Researcher: The site on transcription elongation factor GreA mixes greasy helical patches with acidic side chains and serine-rich loops. How does a nanobody cover the grease while satisfying the polar groups?

The target is: MNEEMIHEPLSGILLTPEGHAALQQELEYLTTVKRPEIADRIRESQQHGEFSEDNSELDEVKFEQAMVENRIGELKAIFGNAHILEPDNIPTDRVGIGSLVTVEDLEFSDKFEVRIVSSIESDPSRDLLSNESPMGTALYGHAPGDSVVFDTPDGKKRYKIHTITR

The starting nanobody, numbered sequentially along its chain, is: QVQLVESGGGLVQPGGSLRLSCAASGFTLSDLHMYWVRQAPGKGPEWLSHMSNGGYLIKYTDSVKGRFTISRDNAKNTLYLQMNSLKPDDTAVYYCVAYTGGPRPDFYWGQGTQVTVSS

Modeller: All structures here are predicted, and every verdict on binding comes from a computed assessment of the interface, not a measurement. Initially, the nanobody's framework and CDR3 cover target Phe63 and Met67, CDR3 also reaches the helix bearing Glu26, and CDR2 meets the loops.

Researcher: Take Tyr35Ile/Tyr56Arg/Lys59Thr/Arg104Glu. Tyr35 in CDR1 rests on target Met67, and Arg104 in CDR3 on Tyr29. In CDR2, Tyr56 covers target Ser130, Glu132 and Ser133, while Lys59 grazes Glu74.

Modeller: This candidate ranks far worse and has no reliable pose. Losing two aromatic contacts may matter, but the four substitutions cannot be separated.

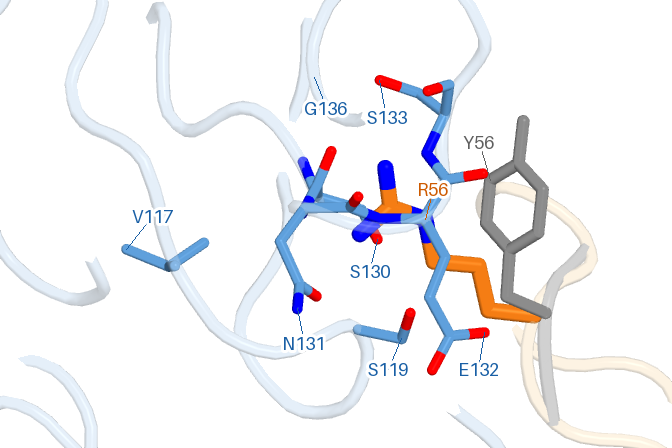
Tyr56Arg overlaid on the earlier pose near target Ser130, Glu132 and Ser133, with the old side chain gray, the new one orange and target residues blue. The close-ups each come from a single predicted structure, whose polar contacts are dashed; the text goes by what most predictions agree on, which may be fewer bonds.

Researcher: And Tyr56Ala/Pro105Lys? Besides Tyr56, it changes a CDR3 proline lying against target Glu26, Tyr29 and Leu30.

Modeller: Computed binding drops sharply, and the placement is uncertain. Alanine offers little surface, and lysine may suit that partly hydrophobic patch poorly.

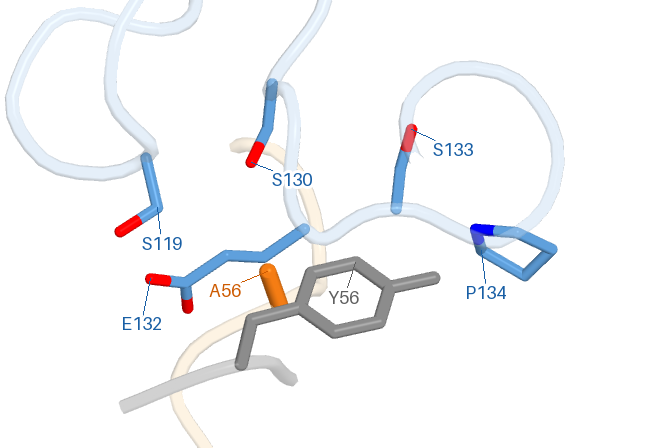
Tyr56Ala near target Ser130, Glu132 and Ser133.

Researcher: What about Asp31Ser/Leu57Tyr? Asp31 in CDR1 skims target Pro124 and Ser125; Leu57 in CDR2 skims Ser119 and Ile120.

Modeller: The ranking is essentially unchanged, so the starting design stays. Ser31 hydrogen-bonds to target Ser125 and binder Pro103 settles against Gln25, but Tyr57 finds no lasting partner. These peripheral adjustments apparently add little.

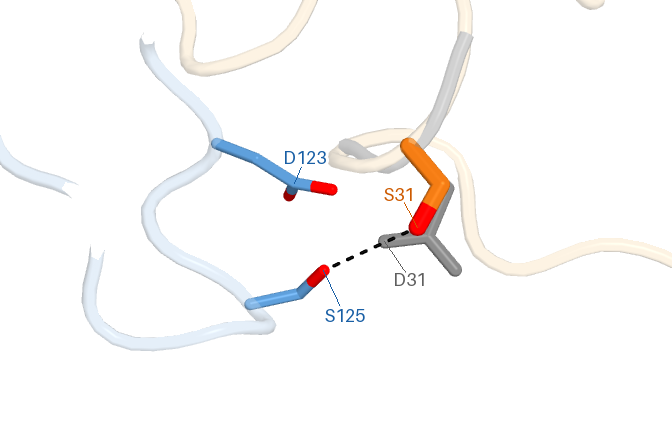
Asp31Ser by target Asp123 and Ser125, with the old binder overlaid on the new pose.

Researcher: Consider Leu57Gln/Tyr99Leu/Gly101Leu/Pro103Trp. In CDR3, Tyr99 hydrogen-bonds to target Glu26 and leans on Arg71. The others make glancing contacts: Gly101 with target Glu26, Pro103 with Gln25 and Tyr29, Leu57 as before.

Modeller: It is strongly disfavored by the calculation, with no dependable pose. Leucine cannot supply Tyr99's hydrogen bond, and the added bulk could crowd the loop.

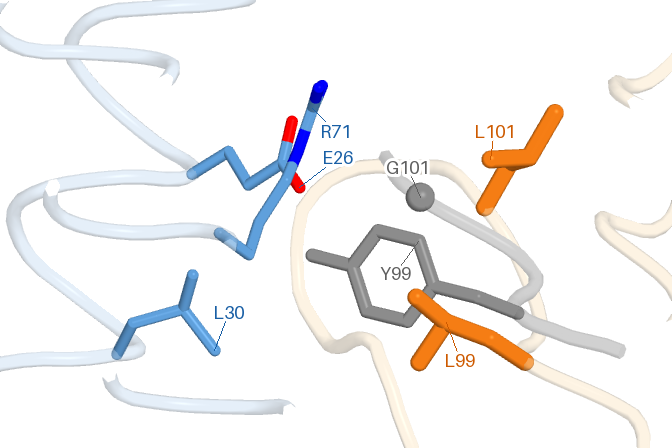
Tyr99Leu/Gly101Leu near target Glu26, Leu30 and Arg71.

Researcher: How does Tyr56Ser/Gly102Asp/Arg104Tyr fare? Tyr56 covers the target's Ser130 patch, Gly102 in CDR3 brushes Glu26, and Arg104 meets Tyr29.

Modeller: The modelled interaction gets much weaker, leaving the geometry unresolved. Putting aspartate near the target's glutamate may cause repulsion.

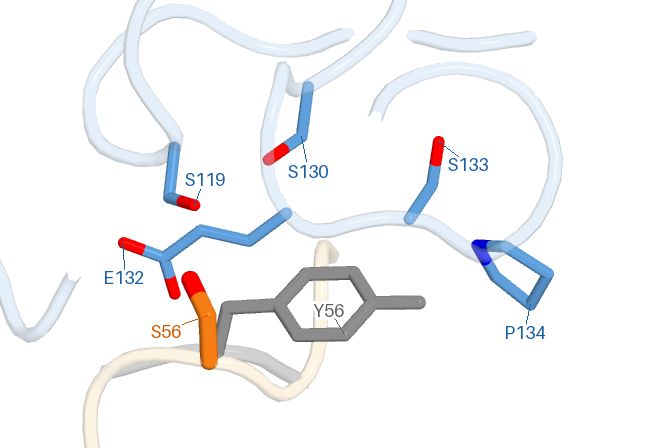
Tyr56Ser overlaid on the earlier pose near target Ser130, Glu132 and Ser133.

Researcher: Asp31Leu/Lys59Ala changes two light contacts, with the target's Pro124 loop and Glu74 respectively. What happens?

Modeller: It ranks worse, and the nanobody shifts. Leu31 rests on target Pro124, while Ala59 has no regular partner. The hydrophobic gain perhaps fails to offset losing a positive charge near target Glu74.

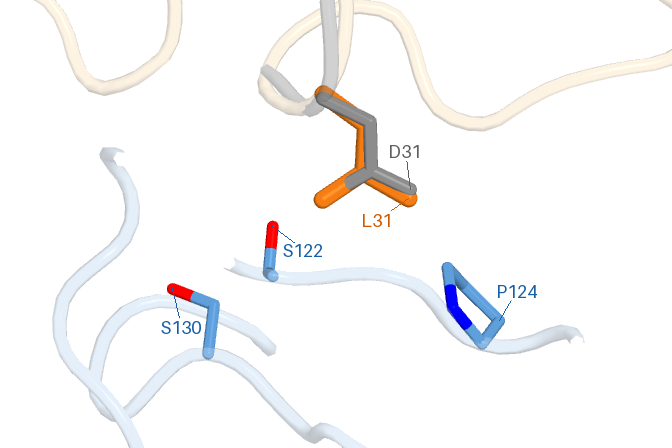
Asp31Leu by target Ser122 and Pro124, with the old binder overlaid on the new pose.

Researcher: And Tyr35Ile/Lys59Asp/Tyr99Glu, at the residues facing target Met67, Glu74 and Glu26 respectively?

Modeller: By the score it is far inferior, and no trustworthy pose emerges. Two tyrosines go and two acids arrive near target glutamates, so both lost packing and repulsion are plausible.

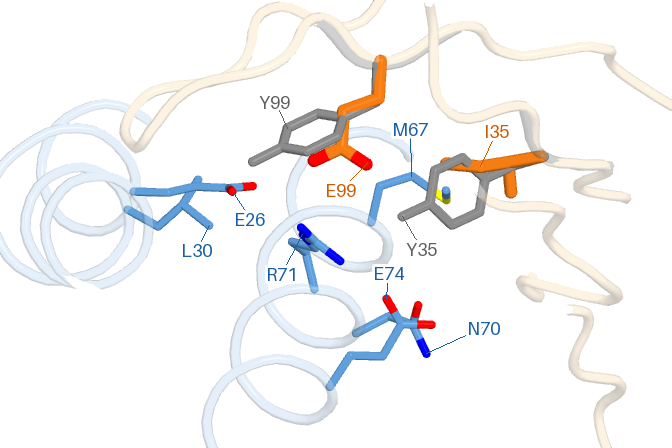
Tyr35Ile/Tyr99Glu overlaid on the earlier pose near target Glu26, Met67, Arg71 and Glu74.

Researcher: Now His33Trp/Tyr56Leu/Tyr99Ile/Asp106Asn. Both tyrosines have their original contacts. His33 in CDR1 grazes target Arg71; Asp106 in CDR3 forms a salt bridge with target Lys34 but sits near Glu64.

Modeller: Computed binding goes far down, without a credible placement. Losing Tyr99's hydrogen bond is again a possible cause, though not an isolated one.

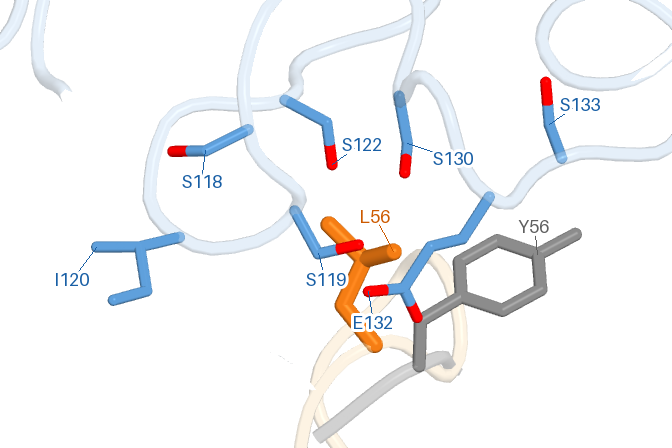
Tyr56Leu overlaid on the earlier pose near target Ser130, Glu132 and Ser133.

Researcher: What of Tyr56Glu/Phe107Ile? Tyr56 lies across the target's Ser130 patch, and Phe107 in CDR3 against Glu64, Met67 and Val68.

Modeller: It ranks better and becomes the best design so far. Glu56 retains target Ser130, and Ile107 retains Glu64 and Met67. Binder Lys59 gains a salt bridge to Glu74, Trp109 reaches target Glu60, and Asp106 no longer sits close to target Glu64. Better charge pairing may outweigh the smaller side chains.

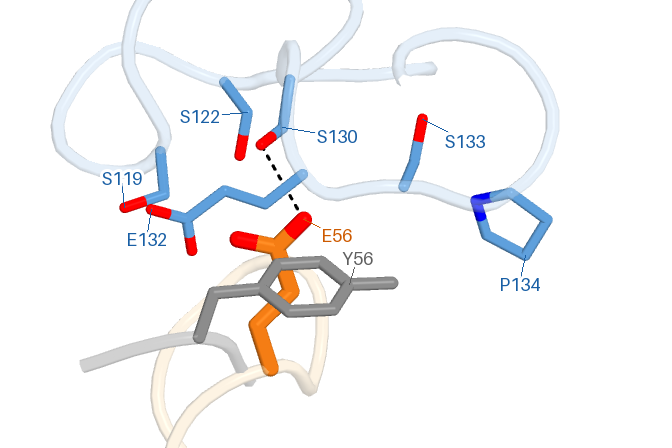
Tyr56Glu near target Ser130, Glu132 and Ser133.

Researcher: From there, take Asp31Ser/Glu56Tyr/Gly101Pro/Ile107Phe. Asp31 now hydrogen-bonds to target Ser125 near acidic Asp123. Glu56 touches target Ser130, Gly101 skims Glu26, and Ile107 meets Glu64 and Met67.

Modeller: The calculation finds little difference, so nothing carries forward. Tyr56 reaches target Ser133 and Pro134, Phe107 regains Val68, and Ser31 and Pro101 make only faint contact. However, binder Asp106 again approaches Glu64, Val97 loses Met67 and Trp109 loses Glu64. Gains and losses may cancel.

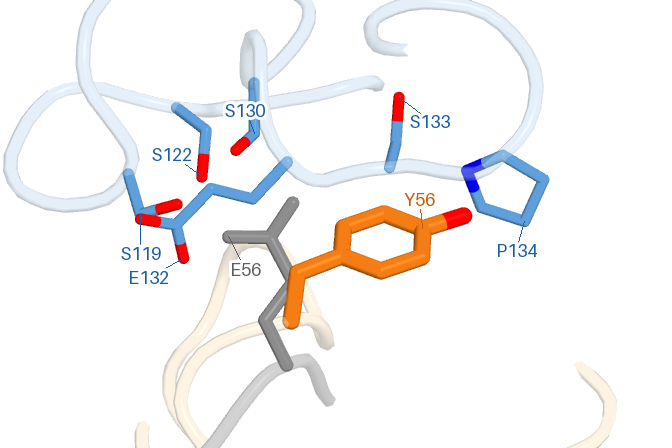
Glu56Tyr near target Ser130, Ser133 and Pro134.

Researcher: And Asp31Gly/Tyr35Trp/Glu56Gln/Pro103Phe? The first three contact target Ser125, Met67 and Ser130 respectively; Pro103 brushes Gln25 and Tyr29.

Modeller: This ranks far below the best design so far, with an uncertain pose. Tryptophan may fit Tyr35's space poorly, although the other substitutions could be responsible.

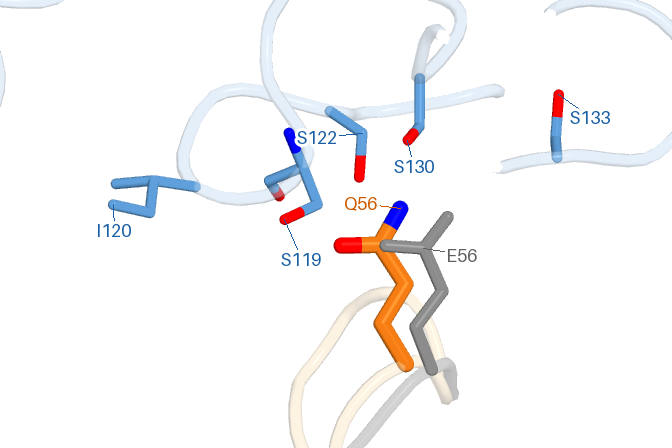
Glu56Gln overlaid on the earlier pose near target Ser119, Ser130 and Ser133.

Researcher: Consider Leu57Tyr/Pro105Trp/Ile107Phe. Leu57 currently has no persistent contact, Pro105 rests on target Tyr29 and Leu30, and Ile107 on Glu64 and Met67.

Modeller: The modelled interaction gets stronger, making this the best design so far. Tyr57 lies on target Ser119 and Ile120, Trp105 spans Gln25, Glu26 and Tyr29, and Phe107 covers Met67 and Val68. Binder Tyr35 now hydrogen-bonds to Glu74, while Lys59 loses its salt bridge. Tryptophan's broad face plausibly helps, since the other two substitutions appear in earlier neutral candidates, but it is not isolated.

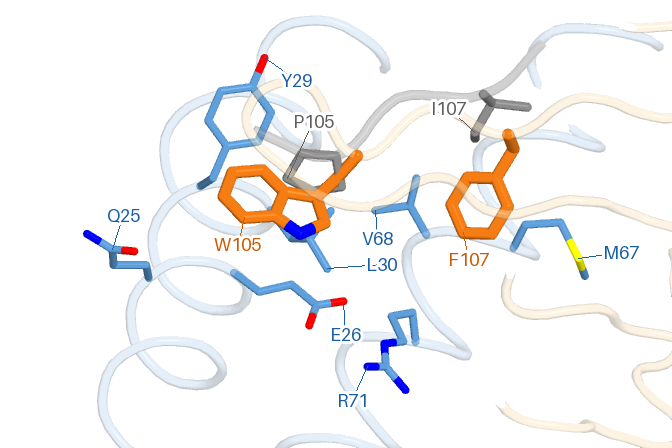
Pro105Trp/Ile107Phe near target Gln25, Glu26, Tyr29, Met67 and Val68.

Researcher: What about Tyr35Asp/Tyr57Asp/Tyr99His/Phe107Trp? The tyrosines engage target Glu74, Ser119 with Ile120, and Glu26 with Arg71, respectively. Phe107 covers target Met67 and Val68.

Modeller: It is heavily disfavored, and the pose moves. Asp35, Asp57 and His99 all lack stable contacts. Trp107 adds target Glu64, but that and new contacts elsewhere apparently cannot replace three tyrosines.

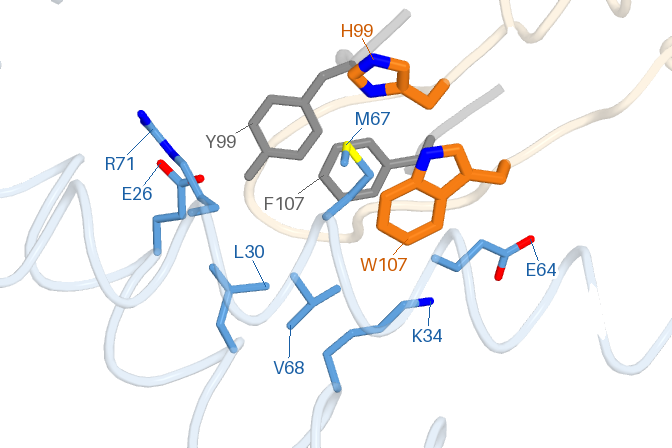
Tyr99His/Phe107Trp near target Glu26, Glu64, Met67, Val68 and Arg71.

Researcher: And Tyr35Asp/Tyr57Phe/Pro103Thr/Trp105Arg? Tyr35 bonds to target Glu74, Tyr57 meets Ser119 and Ile120, Pro103 grazes Tyr29, and Trp105 spans Gln25, Glu26 and Tyr29.

Modeller: Computed binding falls steeply, and the nanobody docks differently. Phe57 lands on target Glu74, Ala77 and Ile78, and Thr103 on Tyr29, while Asp35 and Arg105 hardly engage. Losing Tyr35's hydrogen bond and Trp105's ring may undo the earlier arrangement.

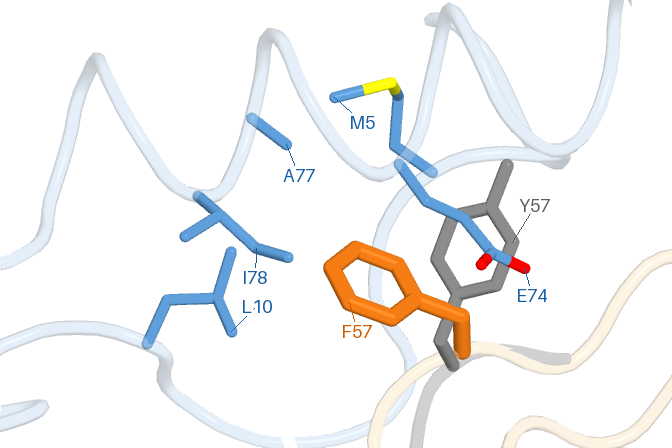
Tyr57Phe near target Glu74, Ala77 and Ile78, with the old binder overlaid on the new pose.

Researcher: Take Asn53Arg/Glu56Tyr/Thr100Ser. Asn53 in CDR2 skims target Ser122 and Asp123, Glu56 lies along Ser130, Glu132 and Ser133, and Thr100 in CDR3 has no consistent partner.

Modeller: It ranks far worse, with no convincing pose. The earlier contacts offer no clear explanation.

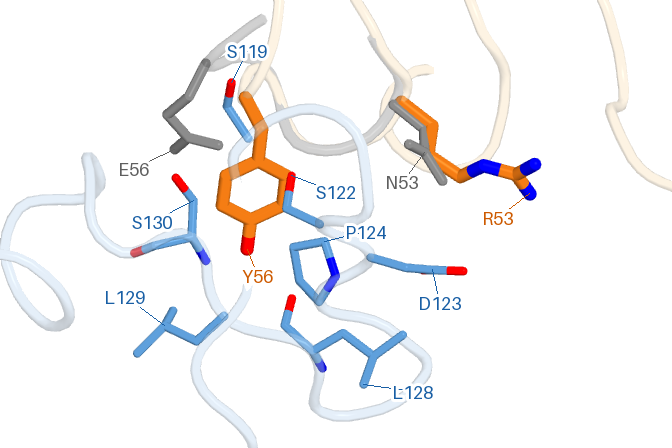
Asn53Arg/Glu56Tyr overlaid on the earlier pose near target Ser122, Asp123 and Ser130.

Researcher: What of Asn53Arg/Glu56Tyr/Thr100Ser/Asp106Glu? The same three residues change, along with Asp106, which pairs with target Lys34.

Modeller: This is superior by the score and becomes the best design so far. Arg53 forms a salt bridge with target Asp123 and a backbone hydrogen bond to Ser122, despite nearby Arg126. Tyr56 covers target Ser130, Glu132, Ser133 and Pro134. Ser100 and Glu106 have no firm contacts. Only Asp106Glu separates this from the preceding candidate, so it makes the difference in this combination, though the contacts do not show why.

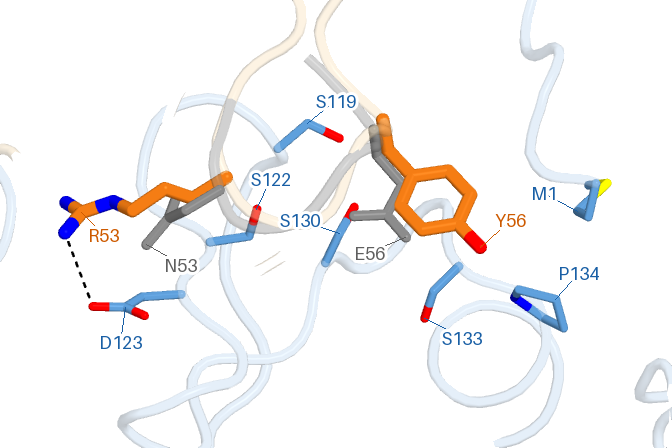
Asn53Arg/Glu56Tyr near target Ser122, Asp123, Ser130, Ser133 and Pro134.

Researcher: And Gly54Ile/Tyr56Glu/Tyr99Arg/Gly102Tyr? Gly54 in CDR2 brushes target Ser122 and Pro124, and Gly102 brushes Arg126. Tyr56 covers the target's Ser130 patch, and Tyr99 holds Glu26 and Arg71.

Modeller: The modelled interaction weakens greatly, in a different pose. Ile54 meets target Asp123 and Pro124, and Tyr102 meets Gln25, Glu26 and Tyr29, but Glu56 keeps only slight contact and Arg99 disengages. Bulk replacing two glycines, or the loss of Tyr99, could explain the rearrangement.

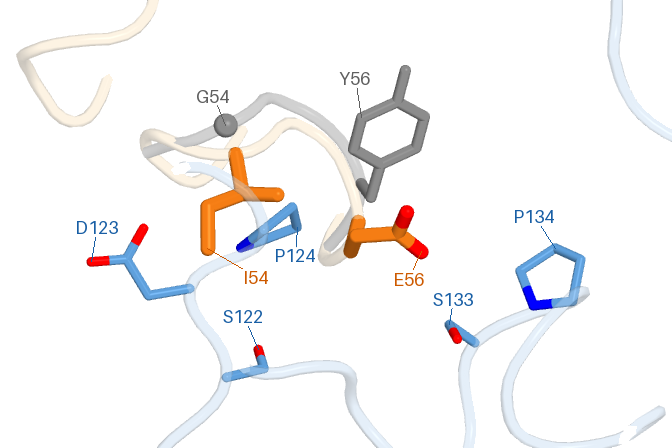
Gly54Ile/Tyr56Glu near target Asp123, Pro124, Ser133 and Pro134, with the old binder overlaid on the new pose.

Researcher: Which design comes out on top, and what does this target want?

Modeller: The overall best carries Asn53Arg/Leu57Tyr/Thr100Ser/Pro105Trp/Asp106Glu relative to the start. It ranks far better, with a confidently predicted interface.

Its sequence is: QVQLVESGGGLVQPGGSLRLSCAASGFTLSDLHMYWVRQAPGKGPEWLSHMSRGGYYIKYTDSVKGRFTISRDNAKNTLYLQMNSLKPDDTAVYYCVAYSGGPRWEFYWGQGTQVTVSS

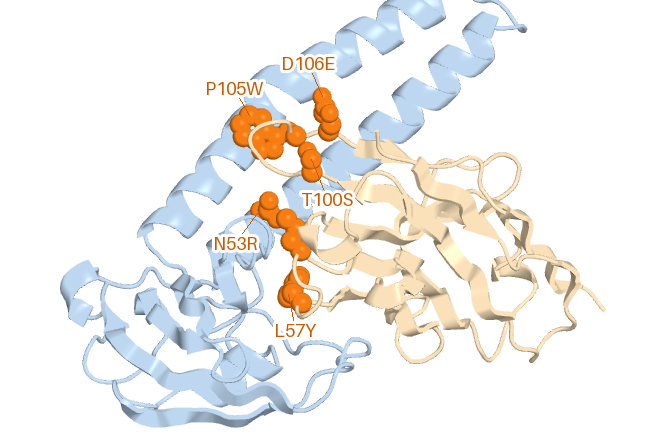
The final complex, with the target pale blue, the binder pale orange and side chains differing from the start as orange spheres.

Modeller: The predictions favor a hydrophobic core, with binder Val37, Pro45, Tyr95, Val97, Phe107 and Trp109 around target Phe63, Met67 and Val68. Position 107 accommodates phenylalanine or isoleucine. Beside that core, they favor hydrogen-bond donors facing acids: binder Tyr35 and His50 at target Glu74, and Tyr99 at Glu26. Every candidate replacing Tyr35 or Tyr99 ranks far worse, though always alongside other substitutions.

Toward the edges, the favored combination puts binder Trp105 against the target's Tyr29 helix, Tyr57 against Ile120, and Arg53 against Asp123, with the arginine succeeding only in the candidate carrying Glu106. Position 56 accommodates tyrosine or glutamate, depending on context. The predictions argue against stripping several aromatic contacts together and, more tentatively, against acids facing target Glu26 or Glu74 and bulky replacements for the loop glycines.